# Review of antibody Fv variants against a minor capsid protein

The starting design was an antibody Fv for which no reliable position emerged on its target, a minor capsid protein. Every structure and binding outcome described here was computed, and none was measured.

Target: MTAINLAGGPQEFAEFKFGKRHRKLYFNDELNMKLADTRLSVGKHLHALDDQKKMTELDDKPVKEQRQFLNKLYKDLRGELSIFFDDQFGEGAGDDLYRLTNKSTERMAAAFFMVVKEYDELREQRDSYIDTYYKSRKATKKK

Starting design: VH: EVTLKESGPALVKPTQTLTLTCTFSGFYKDDYFPELGWIRQPPGKALEWLANIVSPLIKFYNPSLKNRLTISKDTSKNQVVLTMTNMDPVDTATYYCARIKISTVLVWGQGTMVTVSS VL: DIQMTQSPSSLSASVGDRVTITCLASEDIINRLAWYQQKPGKAPKLLIYAASTLQSGVPSRFSGSGSGTDYTLTISSLQPEDFATYYCQQRLTNDITFGGGTKVEIK

This is the structural model for those sequences.
């Protein structure tokens, strides 16, 4: 029988795999900072697609310019995602994930969101002295 | 406070495409990837999840309805749009816009009733 | 595809009764389960998330328990405003699945 193994140590990790790559990602200060940086950079690219005014202006341009814009956006987004996956899963991991998802930048983005979701789930399930302490100090400073 | 308001037709004929719009507001600045979605409920029946959207590139669909659904988001108008093709009388339901937080539906819209009949 | 089997489909109870509603998942959902209350003509309202955590503003007579595949919503002393339909909901990964609902009626 397999018991729930809390490992006696921190259980603030999640296990991820794709292809031959398999990693426990520990949700510590280092990963937290890397996730925050990647969320910001990925978010900037995704928000470009959310801007309906800019996308409408793009529709009025020649097809060649439309393709160039979308190709650059996908390339840049894939680059940011690959930096994260290479850092966390080893050199070449981003390229492997791209290949394994049938060259889909969208599926790479969804994979990154799964990591973010697991991080957010763990954070929501516990109170942290540090989080509570900093929220108290922010409220005082905002008076 | 997140607010959600559905809009769309009350009556749709069979085979037509339904288009529903959810207008949202009240997200905090540190919510980089607010997840929004649609859930429906036929009269007297259980809730059924339809689709969620985080961004144009990150979407999730109910597998049994995936071929009929398209979800999109226009942050300049604070709107999420659902289209559902080939409507049938069995699709008669109240359609809810939803704010998804992690694994739960945190905020529900008031719902909009869509009747599919000739 | 994760199936959620909710029971009973309906029950009759009196004010003050202890009410228990069960939700069975077709696989381990690792406490990624929520409970909702829905009154006629209204949108559902979140009661409990993460299997056992009470949403802010929800009365303490509501509690959630369970793990793995077996989850339970308990109302320790039923009040007149608790006559409603209750739904469980899972999201282990990306797909959301609701239980069939439990209608709690006045006896």
């Amino acid at each position: 029988m397999t018991a729930i193994n809390l490992a006696g140590g921190p259980q603030e990790f999640a296990e991820f795999k794709f292809g031959k790559r398999h990693r426990k990602l520990y949700f510590n200060d280092e990963l937290n900072m890397k996730l925050a940086d990647t969320r910001l950079s990925v978010g900037k690219h995704l928000h470009a697609l959310d801007d309906q005014k800019k996308m409408t202006e793009l529709d009025d341009k020649p097809v060649k310019e439309q393709r160039q814009f979308l190709n650059k956006l996908y390339k840049d987004l894939r680059g940011e995602l690959s930096i994260f996956f290479d850092d966390q899963f080893g050199e070449g991991a981003g390229d492997d994930l791209y290949r394994l998802t049938n060259k889909s930048t969208e599926r790479m983005a969804a994979a990154f969101f799964m990591v973010v979701k697991e991080y957010d789930e763990l954070r929501e399930q516990r109170d942290s002295y540090i989080d509570t302490y900093y929220k108290s100090r922010k409220a005082t400073k905002k008076k | 406070e997140v607010t959600l308001k559905e809009s769309g037709p009350a009556l749709v004929k069979p085979t037509q495409t339904l288009t529903l719009t959810c207008t949202f507001s009240g997200f905090y600045k540190d919510d980089y990837f607010p997840e929004l979605g649609w859930i429906r409920q036929p009269p007297g029946k259980a809730l059924e999840w339809l689709a969620n959207i985080v961004s144009p590139l990150i979407k999730f669909y109910n597998p049994s309805l995936k071929n009929r659904l398209t979800i999109s988001k226009d942050t300049s108008k604070n709107q999420v749009v659902l289209t559902m093709t080939n409507m049938d009388p069995v699709d008669t339901a109240t359609y809810y816009c939803a704010r998804i937080k992690i694994s739960t539906v945190l905020v529900w819209g008031q719902g909009t009733m869509v009747t599919v009949s000739s | 595809d994760i199936q959620m089997t909710q029971s009973p489909s309906s029950l009759s109870a009196s004010v003050g009764d202890r009410v228990t509603i069960t939700c069975l998942a077709s696989e381990d959902i690792i406490n990624r389960l929520a409970w909702y209350q829905q009154k006629p003509g209204k949108a559902p309202k979140l009661l409990i998330y993460a299997a056992s955590t009470l949403q802010s503003g929800v009365p303490s007579r509501f509690s959630g328990s369970g793990s793995g595949t077996d989850y339970t919503l308990t109302i320790s002393s039923l009040q007149p405003e608790d006559f409603a339909t209750y739904y469980c909901q899972q999201r282990l990964t990306n797909d959301i699945t609701f239980g069939g609902g439990t209608k709690v009626e006045i006896k």

Numbering runs sequentially along each chain, without an antibody scheme. Each variant was built on, and compared with, the working design, meaning the best one up to that point.

## Across the CDR loops

Heavy-chain L57→T with light-chain R32→W lowered predicted affinity. The pair put a smaller, polar side chain in CDR-H2 and exchanged a positive charge in CDR-L1 for a bulky ring. Neither the start nor the variant could be placed reliably, so contacts offered no explanation.

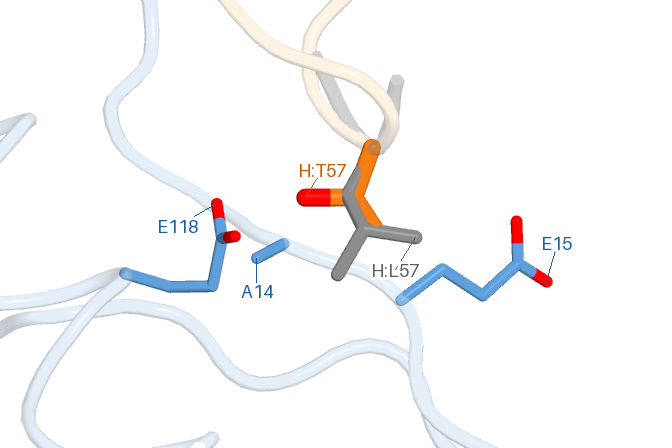
Heavy-chain L57→T, with the old binder laid onto the new pose, showing the old side chain in gray, the new one in orange and target A14, E15 and E118 in blue. In every panel, a dashed line is a polar contact in that particular model; the description keeps to bonds found in a majority of the models.

Heavy-chain K101→N also gave lower predicted affinity. It shortened a CDR-H3 side chain and removed its positive charge. The lysine's charge or reach may have been useful, but the pose remained uncertain.

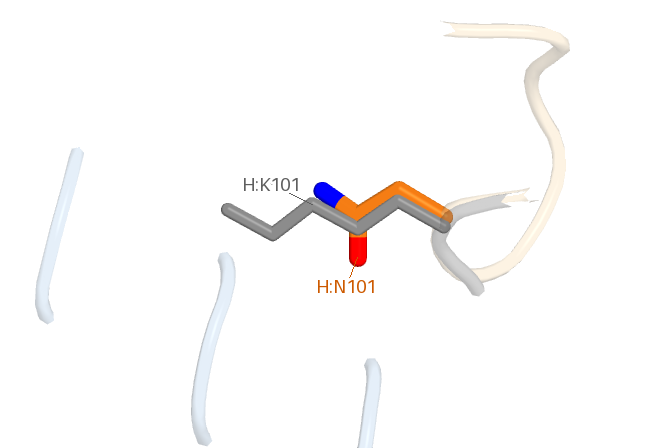
Heavy-chain K101→N, with the old binder laid onto the new pose and no target residue near enough to draw.

With light-chain R32→N and N94→M, predicted affinity fell. CDR-L1 lost a charge, and CDR-L3 traded an amide for a flexible hydrophobic side chain. No dependable pose was available to show which mattered.

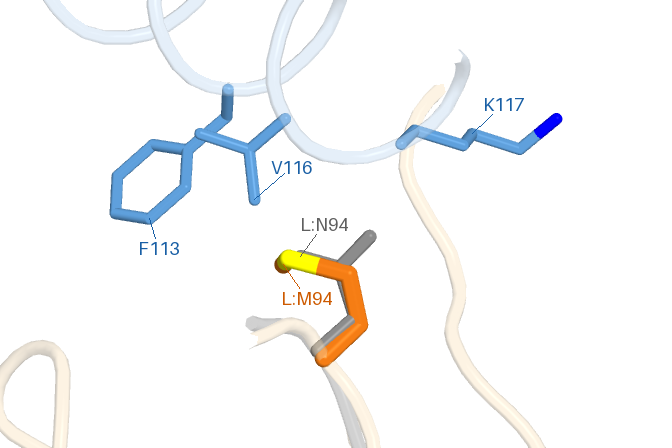
Light-chain N94→M near target F113, V116 and K117, with the old binder laid onto the new pose.

Heavy-chain F33→Q and L57→K together were predicted to lower affinity. They replaced hydrophobic side chains in CDR-H1 and CDR-H2 with a polar and a charged one. Placement was again unresolved, and the start remained the working design.

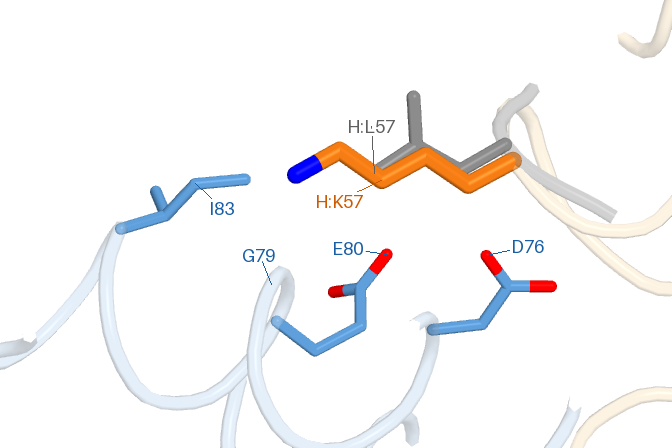
Heavy-chain L57→K near target D76, G79, E80 and I83, with the old binder laid onto the new pose.

## CDR-H3 and the charged helix

Heavy-chain I102→Y made predicted affinity much higher and was carried forward. The Fv now had a well-defined pose, in which this CDR-H3 tyrosine lay against target K117, D120, E121 and E124 and hydrogen-bonded to E124. A purely hydrophobic, β-branched side chain probably suited that charged surface poorly, so removing isoleucine may have mattered as much as adding tyrosine.

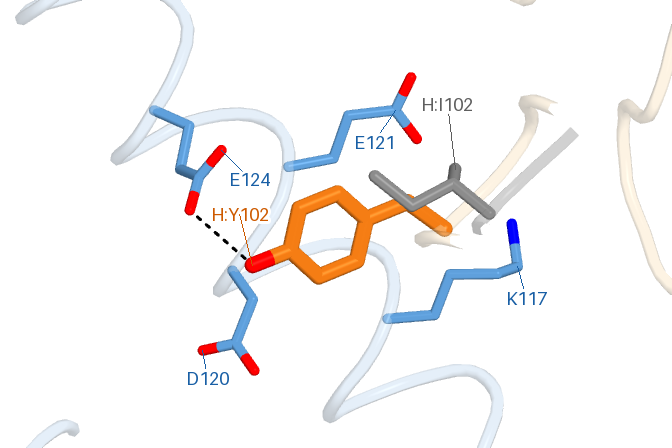
Heavy-chain I102→Y beside target K117, D120, E121 and E124.

Heavy-chain P34→A with S103→N raised predicted affinity, and both joined the working design. Serine had hydrogen-bonded to target E121, whereas asparagine bonded to K117, E118 and E121 and also rested against K117. An amide both donates and accepts hydrogen bonds, which plausibly suited these mixed charges.

Heavy-chain position 34, in CDR-H1, had no consistent target contact before or after. However, neighboring Y32 now met target K44 and H47, and heavy-chain F33 met target G43, perhaps because losing proline relaxed the loop. Heavy-chain K101 lost a salt bridge to target E124. Neither mutation could be credited alone.

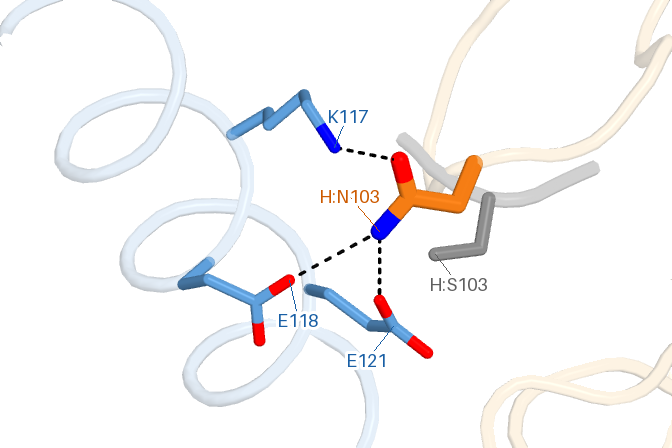
Heavy-chain S103→N beside target K117, E118 and E121.

## CDR-H2 and the hydrophobic patch

Heavy-chain I58→T left predicted affinity much lower. Isoleucine had nestled against target A109, A110 and F113, and with threonine the Fv could no longer be placed reliably. Threonine is similarly branched but smaller and bears a hydroxyl, which suggested that this patch needed nonpolar cover.

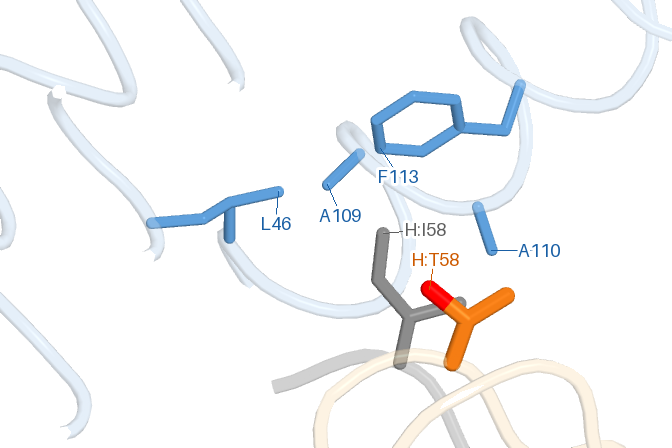
Heavy-chain I58→T with target L46, A109, A110 and F113.

For heavy-chain L57→I with N103→Q, predicted affinity was lower. Leucine had touched target L46, L49, Y74 and E106. Isoleucine, which branches closer to the backbone, missed Y74, although heavy-chain I58 picked up target L46. In CDR-H3, the longer glutamine still lay against target K117 and bonded to E118, but lost the hydrogen bonds to K117 and E121. Either change of shape could have been responsible.

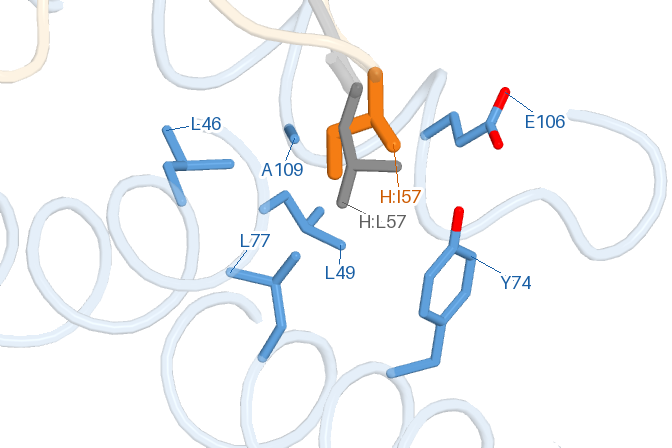
Heavy-chain L57→I among target L46, L49, Y74, L77, E106 and A109.

Heavy-chain L57→H sharply lowered predicted affinity. Histidine kept contact with target L46, L49 and E106, exchanged Y74 for K53, and hydrogen-bonded to D50 and E106. The Fv shifted, and heavy-chain Y32 left target K44 while gaining L46 and a hydrogen bond to D50. Heavy-chain F33 and P56 parted from target G43 and L49, respectively. The new polar bonds apparently did not make up for disturbed packing at a largely hydrophobic site.

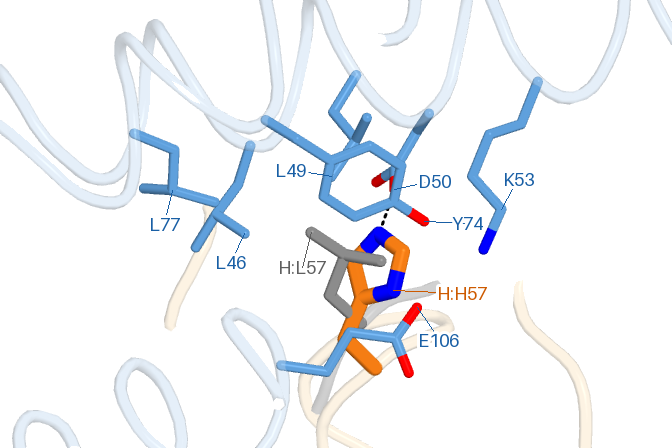
Heavy-chain L57→H among target L46, L49, D50, K53, Y74 and E106.

Heavy-chain I58→Y combined with Y102→K gave much lower predicted affinity. No reliable pose remained, where previously the isoleucine had covered target A109, A110 and F113 and the CDR-H3 tyrosine had met D120, E121 and E124. A ring may have been too large for the isoleucine's site, but the lysine's effect could not be separated from it.

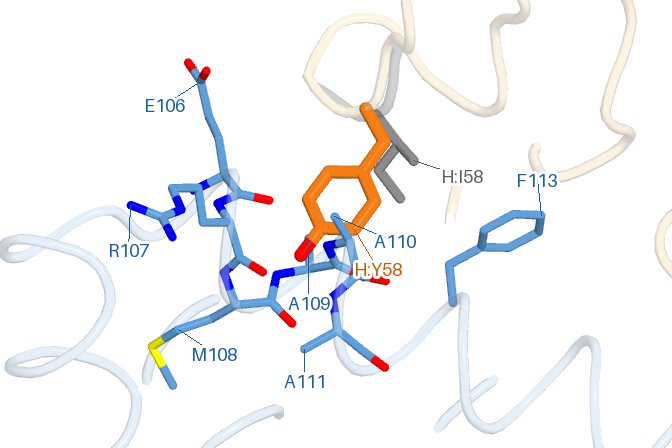
Heavy-chain I58→Y near target E106, A109, A110 and F113, with the variant laid onto the earlier design's pose.

When heavy-chain L57→I was paired with light-chain R91→N, predicted affinity dropped steeply. Isoleucine again missed target Y74. In CDR-L3, arginine had sat close to the similarly charged target K117, while asparagine only grazed E121. Heavy-chain E35 gained a salt bridge to target K117, and light-chain R32 reached target E121.

However, light-chain T93 lost its contact with target M114 and its backbone hydrogen bond to K117, and heavy-chain N103 lost its bond to target E121. The arginine may have supported these neighbors despite the apparent repulsion, though it was never changed alone. The working design stayed as it was.

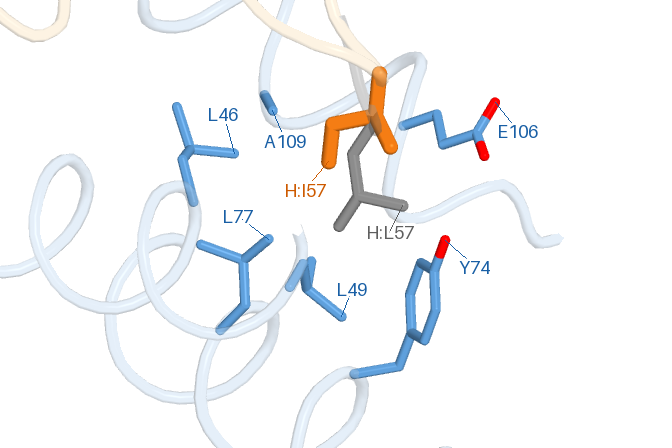
Heavy-chain L57→I with target L46, L49, Y74, L77, E106 and A109.

## The acidic edges of the site

Heavy-chain Y102→N yielded higher predicted affinity and was kept. Asparagine stayed against target D120 and E121 but gave up the tyrosine's contact and hydrogen bond with E124, which regained its salt bridge to heavy-chain K101. Heavy-chain I58 also traded target A110 for L46. The ring was evidently dispensable, and a smaller residue may have left the neighboring lysine more room.

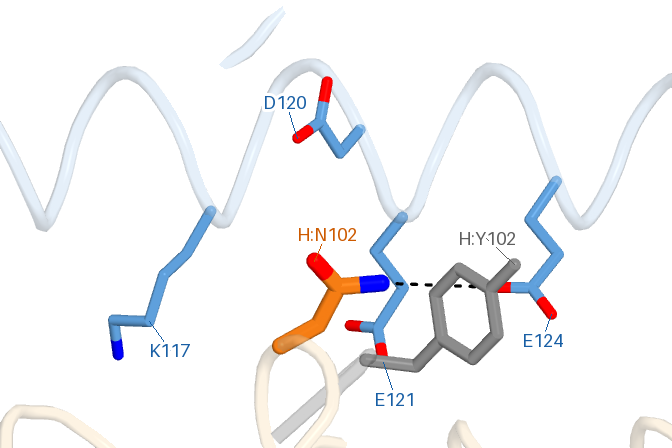
Heavy-chain Y102→N beside target K117, D120, E121 and E124.

Light-chain Y49→A lowered predicted affinity. This framework tyrosine had leaned on target E124, whereas alanine made no lasting contact, and heavy-chain N102 lost touch with target D120. The ring probably both covered the target and steadied CDR-H3.

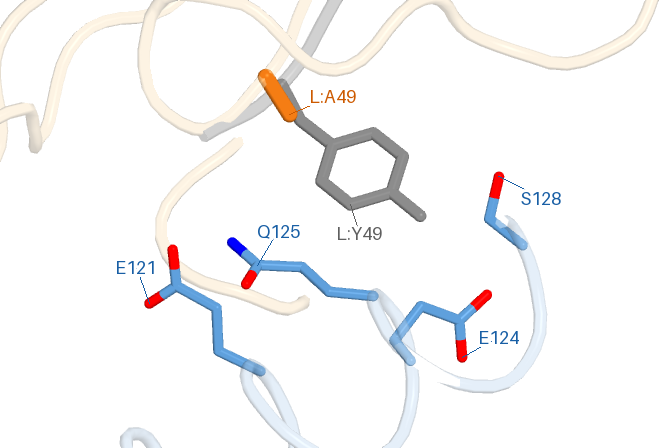
Light-chain Y49→A near target E121, E124, Q125 and S128.

With heavy-chain P56→Q and N102→G, predicted affinity rose, and both were retained. In CDR-H2, glutamine kept proline's contacts with target L49 and D50 and added a backbone hydrogen bond to D50, plausibly through the NH that proline lacks. Glycine only brushed target K117, D120 and E121, where asparagine had packed against the latter two.

The pose shifted, bringing heavy-chain Y28 onto target K135 and giving heavy-chain K73 a backbone hydrogen bond to target Q52. Heavy-chain I58 returned from target L46 to A110. Heavy-chain K101 lost its salt bridge to target E124, and heavy-chain N103 lost a side-chain bond to target E121. Greater backbone freedom in either loop may have allowed a better overall fit, but neither mutation was tested alone.

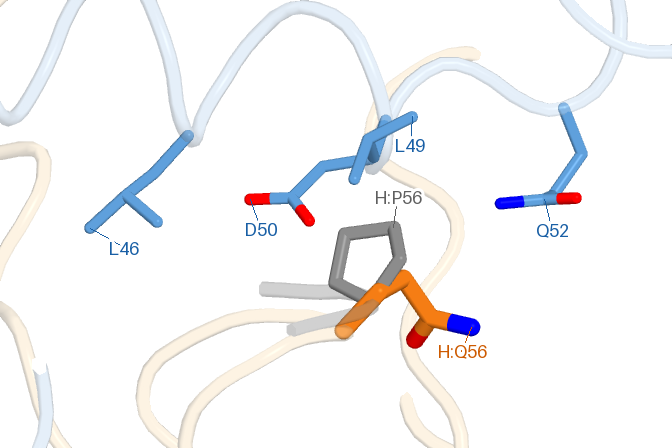
Heavy-chain P56→Q beside target L46, L49, D50 and Q52.

## The whole interface

That variant was the best overall, with a confidently modelled interface and much higher predicted affinity than the start. It differed from the start by heavy-chain P34→A, P56→Q, I102→G and S103→N.

Final design: VH: EVTLKESGPALVKPTQTLTLTCTFSGFYKDDYFAELGWIRQPPGKALEWLANIVSQLIKFYNPSLKNRLTISKDTSKNQVVLTMTNMDPVDTATYYCARIKGNTVLVWGQGTMVTVSS VL: DIQMTQSPSSLSASVGDRVTITCLASEDIINRLAWYQQKPGKAPKLLIYAASTLQSGVPSRFSGSGSGTDYTLTISSLQPEDFATYYCQQRLTNDITFGGGTKVEIK

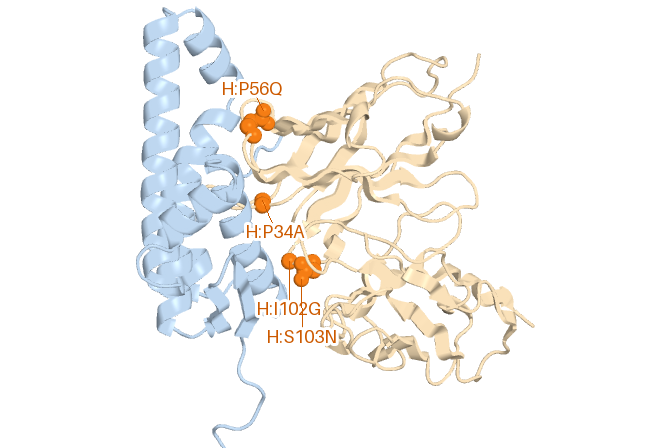
The final complex, with the target in pale blue, the binder in pale orange and side chains that differ from the start as orange spheres.

The predictions favored a closely fitted hydrophobic center, with heavy-chain L57 reaching target L46, L49 and Y74 and heavy-chain I58 covering target A109, A110 and F113. Heavy-chain F33, V54 and F60 also gathered around target F113, though their individual contributions were not tested.

Around that center they favored polar and charged partners. Heavy-chain N103 offered a short amide to target K117 and E118, and heavy-chain K101 ended in a salt bridge with target D127. Heavy-chain D31 paired with target R39 and K135, and light-chain R32 with target E118. Light-chain Y49, finally resting on target Q125, was preferred to alanine. The best-ranked combination had a small residue at heavy-chain 102 and no proline at 34 or 56.

The predictions argued against isoleucine at heavy-chain 102, polar replacements at heavy-chain 57 or 58, and swapping heavy-chain K101 for a short neutral residue. Paired mutations also cast doubt on isoleucine at heavy-chain 57, a longer amide at 103, and replacing light-chain R32 or R91. Overall, they favored adding polar contacts where the hydrophobic center kept its fit.